Edits to a minibinder against a bacterial AMP-activated protein kinase glycogen-binding domain-containing protein

Target sequence: MVSGRRRLAALALAAFAGACAPRATVRAPGQASTQGAPAPTVFAFRGPADAVALRGTMTGWDAVPLEREGDRFVLAISLASGRYEYRFEVRRGAELRIVLPEDAERVDDGFGGENAVLRVP

Starting binder, 71 residues: MRSREEIIEQIRQLRAELERLAREPHPYVRMRNELQKNRALLRDAEDLGFRVEVEIYEEDGRWRYILSLEE

Predicted starting complex, target first:
Amino acid sequence: MVSGRRRLAALALAAFAGACAPRATVRAPGQASTQGAPAPTVFAFRGPADAVALRGTMTGWDAVPLEREGDRFVLAISLASGRYEYRFEVRRGAELRIVLPEDAERVDDGFGGENAVLRVP
Amino acid sequence: MRSREEIIEQIRQLRAELERLAREPHPYVRMRNELQKNRALLRDAEDLGFRVEVEIYEEDGRWRYILSLEE
């Protein structure tokens, strides 16, 4: 891993949204399916946003858009067992923010920021 | 496998791209994305014995970067 001087820039500041704070979540299947197609991993974001995208090892770090479903943005992907690094990009007007799920395991990205870690059984 | 000469040239190209991105909208996000895409190049440089220094930081309200390569 490349190492250097670190300055973490949190772009400030969740806009306050109604009854719930903005929130990213990821739900992976609890175990591999014994029959049929593997259950998908679900990436979701609830909060103020014009667009939301996933970037990670599973996307080759290209932006993959989440689709709006009601009050959430959602993307379901079948992922092989393994370890993945990822993050959400959230656009709101002229603002673009990196967002990680609050409860996610986090890892230093080597550049002064963090990525979330997902382990798929 | 990249040679030492390829590493030097590709790091030069990456540095030029970061310089461009630093002047665009959302420079922090864009520079992070570009470095992430080039993780293998940076790892290859370290594997060949280069000392690589990389950082994105904020100074005086502007986003800046360090990317240096020492033998």
């Amino acid at each position: 891993m490349v190492s250097g001087r670190r300055r973490l820039a949190a772009l400030a500041l969740a806009a306050f949204a109604g009854a719930c704070a903005p929130r990213a979540t990821v739900r992976a299947p609890g175990q591999a399916s014994t029959q049929g197609a593997p259950a998908p991993t679900v990436f979701a974001f609830r909060g103020p946003a014009d667009a939301v995208a996933l970037r990670g090892t599973m996307t080759g770090w290209d932006a993959v858009p989440l689709e709006r479903e009601g009050d959430r943005f959602v993307l379901a992907i079948s992922l092989a067992s393994g370890r993945y690094e990822y993050r959400f990009e959230v656009r709101r007007g002229a603002e673009l923010r990196i967002v990680l799920p609050e409860d996610a395991e986090r890892v230093d990205d080597g550049f002064g920021g963090e990525n979330a870690v997902l382990r798929v059984p | 496998m990249r040679s030492r000469e390829e590493i030097i040239e590709q790091i030069r190209q990456l540095r030029a791209e970061l310089e461009r991105l630093a002047r665009e909208p959302h420079p922090y996000v864009r520079m992070r994305n570009e470095l992430q895409k080039n993780r293998a190049l940076l790892r290859d440089a370290e594997d060949l014995g280069f000392r690589v220094e990389v950082e994105i930081y904020e100074e005086d309200g502007r986003w800046r970067y360090i990317l240096s390569l020492e033998e």

The target site combined a strand surface, bearing charged Arg55, Glu85, Arg87 and Glu89 and nonpolar Leu96 and Ile98, with loops carrying Trp61, Asp62, Asp109 and Phe111. The starting binder laid its second helix across this surface, with its first strand beside target Phe111.

All structures and effects on binding were computational judgments drawn from predictions of the interface, not measurements. Each trial edited the incumbent, the best design so far, and only improvements were carried forward.

Trial 1. Gln36→Tyr replaced a second-helix residue that lay against target Trp61 and Phe111 and hydrogen-bonded to Asn115. The edit was expected to hurt binding severely. The binder could no longer be placed reliably, suggesting that the phenol ring was too large for this space.

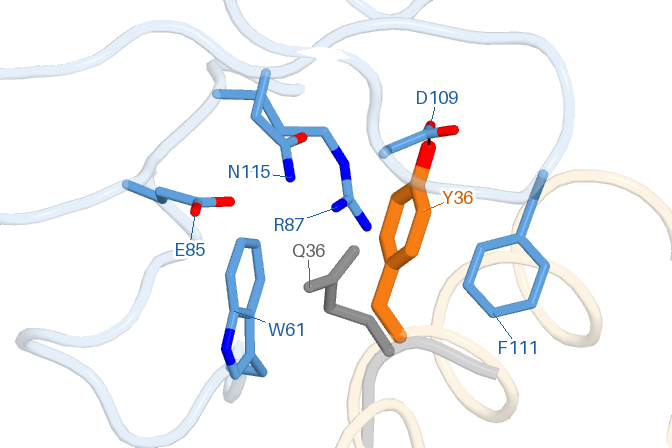
Gln36→Tyr, with the old side chain in gray, the new one in orange, and target residues including Trp61, Phe111 and Asn115 in blue. Each close-up shows one of several predicted models, with close polar atoms joined by dashes; the description keeps to bonds found in a majority of the models.

Trial 2. Glu53→Thr altered a first-strand residue with no persistent target contact. Predicted binding was essentially unchanged. Threonine also stayed free of the target, so the acid appeared dispensable.

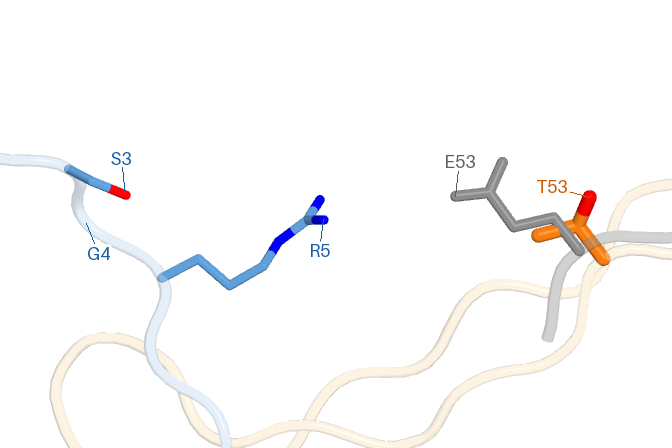
Glu53→Thr near target Ser3, Gly4 and Arg5.

Trial 3. Glu58→Asp shortened another first-strand side chain that did not engage the target. This was expected to hurt. Aspartate made no contact either, but binder Arg32 lost its contacts with target Ile98, Gly113 and the Glu114 backbone, while binder Gln36 gained a hydrogen bond to target Asp109. The cost may have arisen indirectly, through the loosening of Arg32.

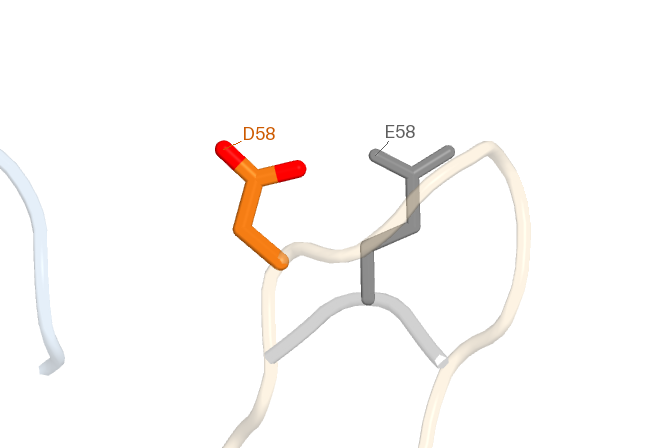
Glu58→Asp, with no target residue near enough to draw.

Trial 4. Glu53→Ile put a branched hydrocarbon in place of the uninvolved glutamate. It was expected neither to help nor to hurt. Isoleucine found no lasting partner, which probably left its hydrophobic surface unused.

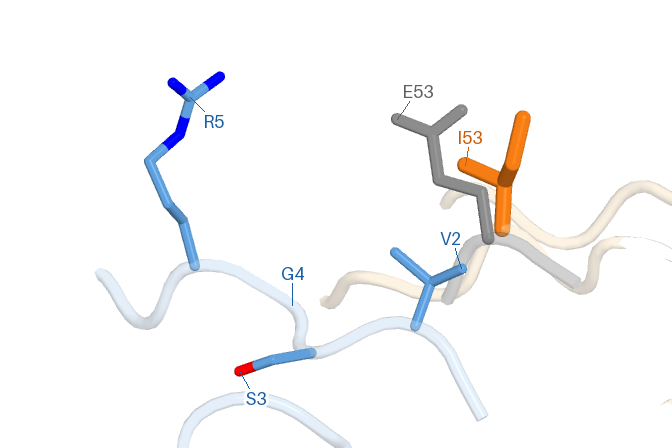
Glu53→Ile near target Val2, Ser3, Gly4 and Arg5.

Trial 5. Asn33→Asp charged a second-helix residue that rested on target Arg55 and hydrogen-bonded to Arg87 and Glu89. The predicted effect was neutral. Aspartate formed salt bridges with both arginines, and binder Gln36 gained a hydrogen bond to target Asp109, but repulsion from nearby target Glu89 plausibly cancelled the benefit.

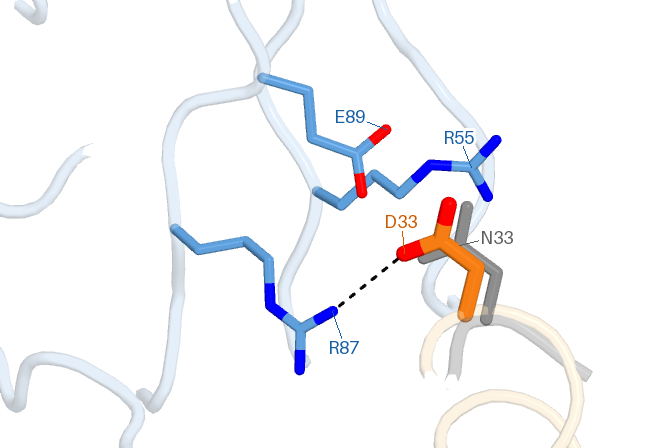
Asn33→Asp with target Arg55, Arg87 and Glu89.

Trial 6. Val54→Met lengthened a first-strand side chain lying against target Phe111. The longer residue was expected to hurt binding. Methionine kept that contact, so the loss may have reflected its greater flexibility or weaker preference for strands.

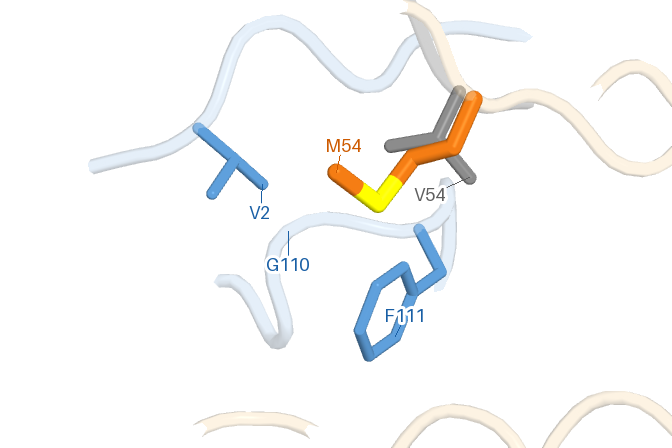
Val54→Met with target Val2, Gly110 and Phe111.

Trial 7. Gln36→Arg placed a long cation where glutamine had met target Trp61, Phe111 and Asn115. It was expected to hurt greatly, and no dependable binding arrangement emerged. As with tyrosine, size was a likely cause, perhaps compounded by repulsion from target Arg87.

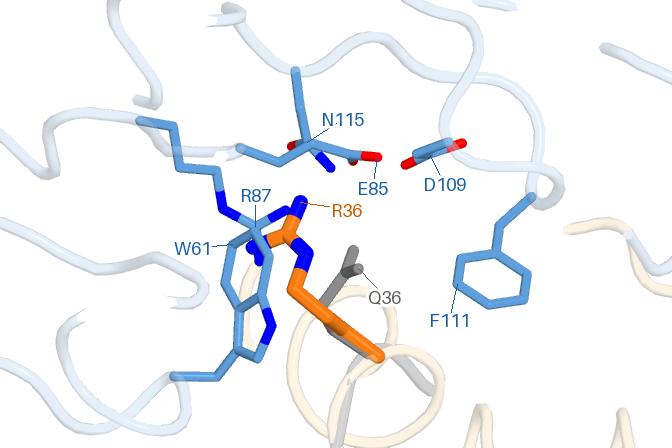
Gln36→Arg laid onto the incumbent's pose, with target Trp61, Arg87, Phe111 and Asn115.

Trial 8. Lys37→Trp replaced a second-helix lysine that touched target Trp61, paired with Asp62 and sat near the like charge of target Arg55. Little changed in predicted binding. Tryptophan retained only the Trp61 contact, so aromatic packing and relief of repulsion may have offset the lost salt bridge.

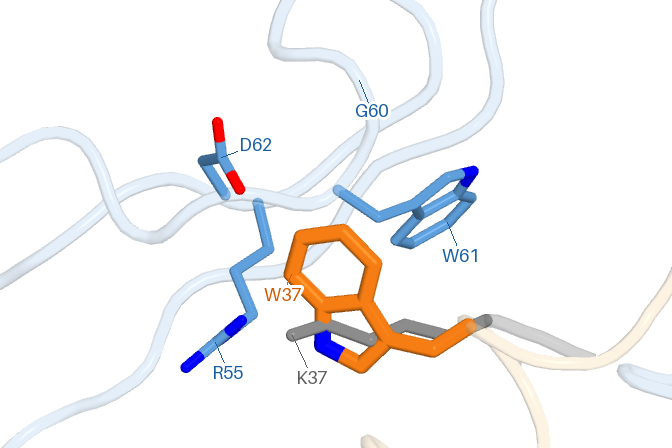
Lys37→Trp with target Arg55, Gly60, Trp61 and Asp62.

Trial 9. Val52→Phe enlarged a first-strand residue that had no stable contact with the target. The edit was expected to hurt. Phenylalanine gained no partner, but the binder shifted and its Val29 met target Glu89. The ring may have disturbed the binder's own packing.

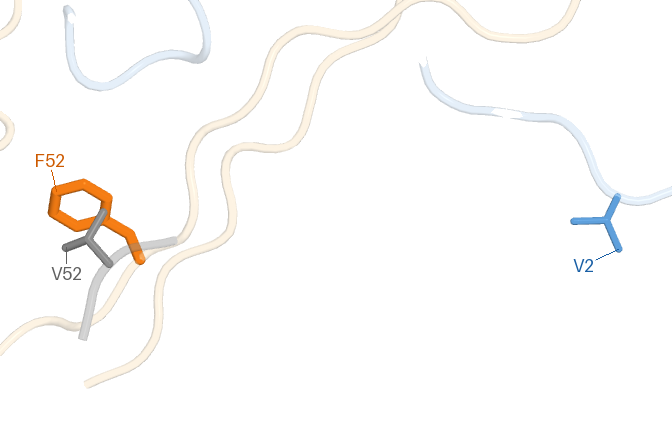
Val52→Phe near target Val2.

Trial 10. Glu53→Ser substituted a small polar residue for the noncontacting glutamate. Modelled binding stayed level with the incumbent's. Although the binder shifted, serine remained unengaged, again suggesting a tolerant position.

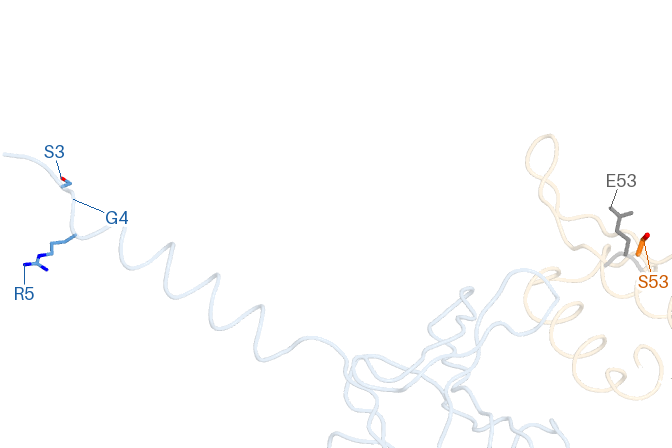
Glu53→Ser near target Ser3, Gly4 and Arg5.

Trial 11. Glu46→Phe introduced a ring at a second-helix position lacking a regular target partner. This change was expected to hurt. The ring made no lasting contact, and binder Gln36 gained a hydrogen bond to target Asp109, so the contacts did not explain the decline.

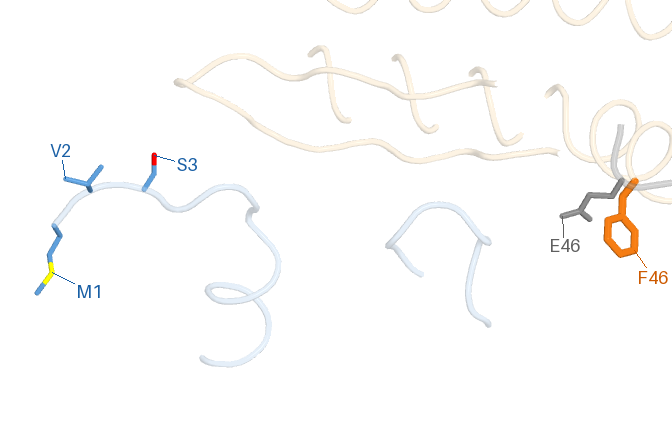
Glu46→Phe near target Met1, Val2 and Ser3.

Trial 12. Gln36→His exchanged the amide that contacted target Trp61, Phe111 and Asn115 for an imidazole. It was expected to help, and the variant became the incumbent. Histidine preserved those contacts, added packing against target Asp109 and hydrogen-bonded to Arg87. Its compact polar ring apparently fitted where tyrosine and arginine had not.

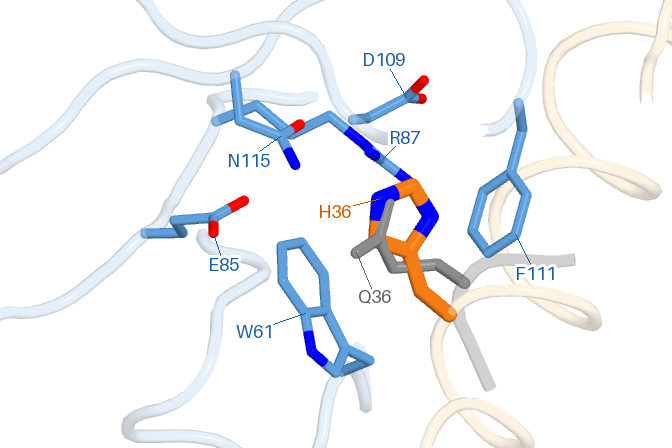
Gln36→His with target Trp61, Arg87, Asp109, Phe111 and Asn115.

Trial 13. Glu55→Arg reversed the charge of a first-strand residue that only grazed target Phe111 in the incumbent, though it had paired with target Arg7 in the starting design. The reversal was expected to help and was carried forward. Arginine likewise only brushed Phe111, leaving the gain unexplained by direct contacts.

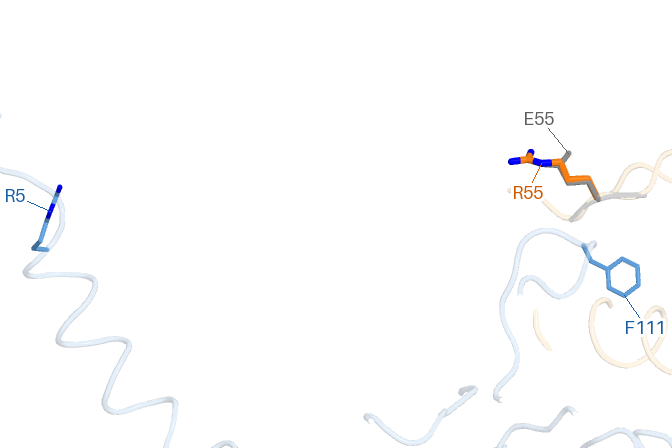
Binder Glu55→Arg with target Arg5 and Phe111.

Trial 14. His36→Gln restored the original residue where histidine contacted target Trp61, Arg87, Asp109, Phe111 and Asn115. Reversion was expected to hurt, so histidine stayed. Glutamine held only Trp61 and Asn115, supporting the inference that the ring filled this space better.

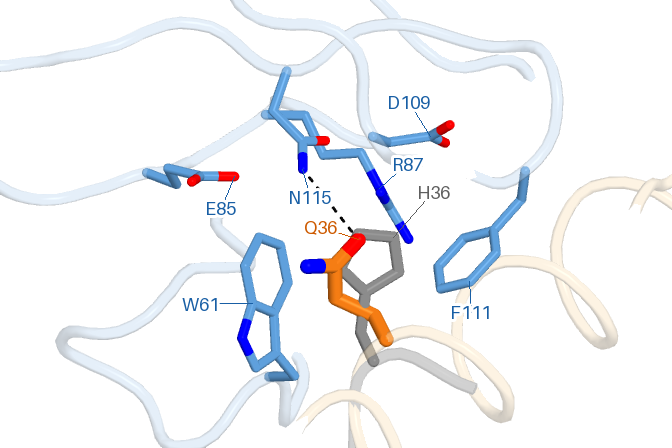
His36→Gln with target Trp61, Arg87, Asp109, Phe111 and Asn115.

Trial 15. Asn33→Thr replaced the amide that lay on target Arg55 and hydrogen-bonded to Arg87 and Glu89. Expected to help, this edit entered the incumbent. Threonine kept the contacts with both arginines but not with Glu89. Binder Arg32 also left target Ile98, and binder His36 lost its bond to target Arg87. These losses did not account for the gain, although a compact, neutral side chain may have suited the mixed charges nearby.

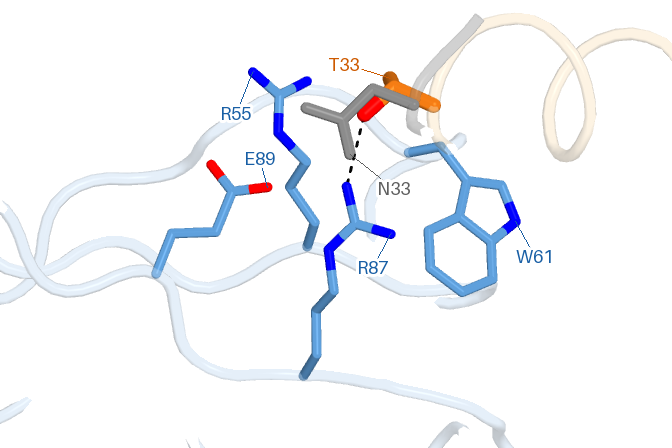
Asn33→Thr with target Arg55, Trp61, Arg87 and Glu89.

Trial 16. Ser3→Thr added a methyl group to a loop residue near the binder's N terminus that had no sustained target contact. No appreciable effect was predicted. Threonine made no contact either, presumably being too far from the site.

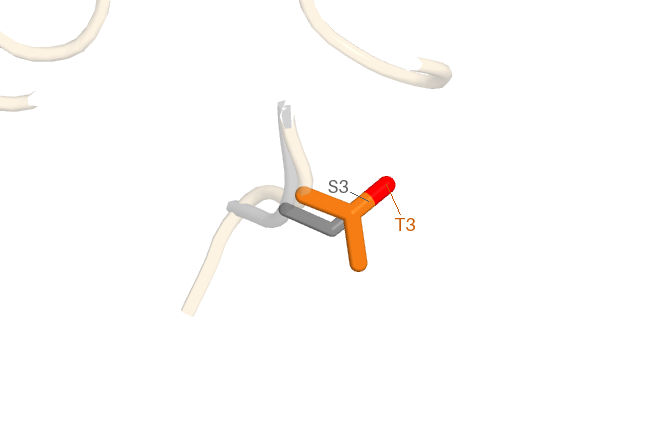
Binder Ser3→Thr, with no target residue close enough to show.

Trial 17. Arg55→Tyr replaced the binder arginine that skimmed target Phe111. Binding was expected to remain much the same, and arginine was retained. Tyrosine settled more fully against Phe111, but further packing there apparently offered no net advantage.

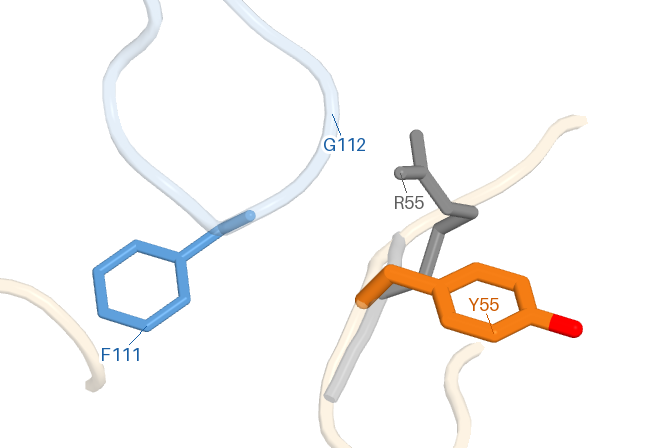
Binder Arg55→Tyr with target Phe111 and Gly112.

Trial 18. Arg32→Phe removed a second-helix arginine that, despite lying near target Arg87, formed a salt bridge with Asp109, touched Gly113 and hydrogen-bonded to Asn115 and the Glu114 backbone. The replacement was expected to hurt badly. Phenylalanine rested on target Trp61 and Arg87 instead, which probably could not compensate for the lost polar network.

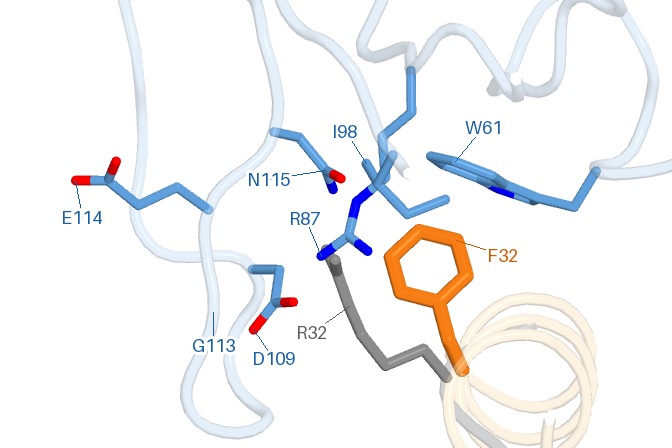
Arg32→Phe with target Trp61, Arg87, Asp109, Gly113, Glu114 and Asn115.

The best design was the incumbent from trial 15, carrying Asn33→Thr/Gln36→His/Glu55→Arg. Together these edits were expected to help greatly relative to the start, and the interface was predicted with confidence.

Final binder: MRSREEIIEQIRQLRAELERLAREPHPYVRMRTELHKNRALLRDAEDLGFRVEVRIYEEDGRWRYILSLEE

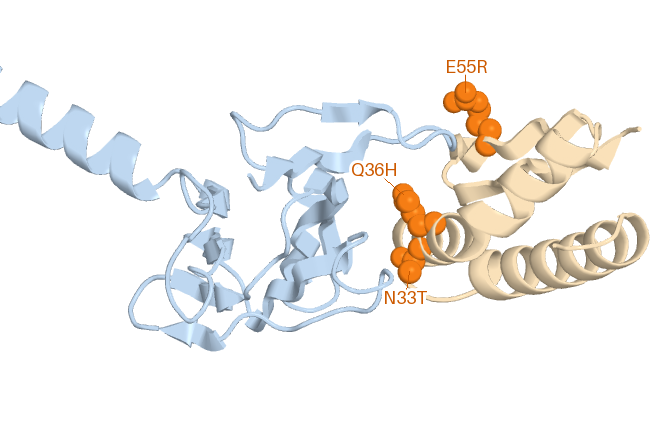
The final complex, with the target in pale blue, the binder in pale orange and side chains differing from the start as orange spheres.

Overall, the predictions favored a binder helix presenting arginine at position 32 to target Asp109 and its neighbours, a compact polar ring at 36 between target Trp61 and Phe111, and a small neutral hydroxyl residue at 33 beside target Arg55 and Arg87. On the binder's first strand, they preferred valine to methionine at 54 and arginine to glutamate at 55, where tyrosine served about as well as arginine. Binder positions 3, 37 and 53 tolerated the edits tried.

Other contacts supported the modelled interface but went untested. Binder Leu35, Arg39 and Leu42 surrounded target Phe111, whose backbone hydrogen-bonded to that of binder Ile56, and Arg39 also paired with target Glu85. Binder His26, Tyr28 and Val29 covered the patch around target Leu96 and Ile98.

The predictions most strongly disfavored large or long side chains at binder position 36 and exchanging the polar network of Arg32 for aromatic packing. They also argued against phenylalanine at binder positions 46 and 52 and aspartate at 58, even though none of these made steady contact with the target.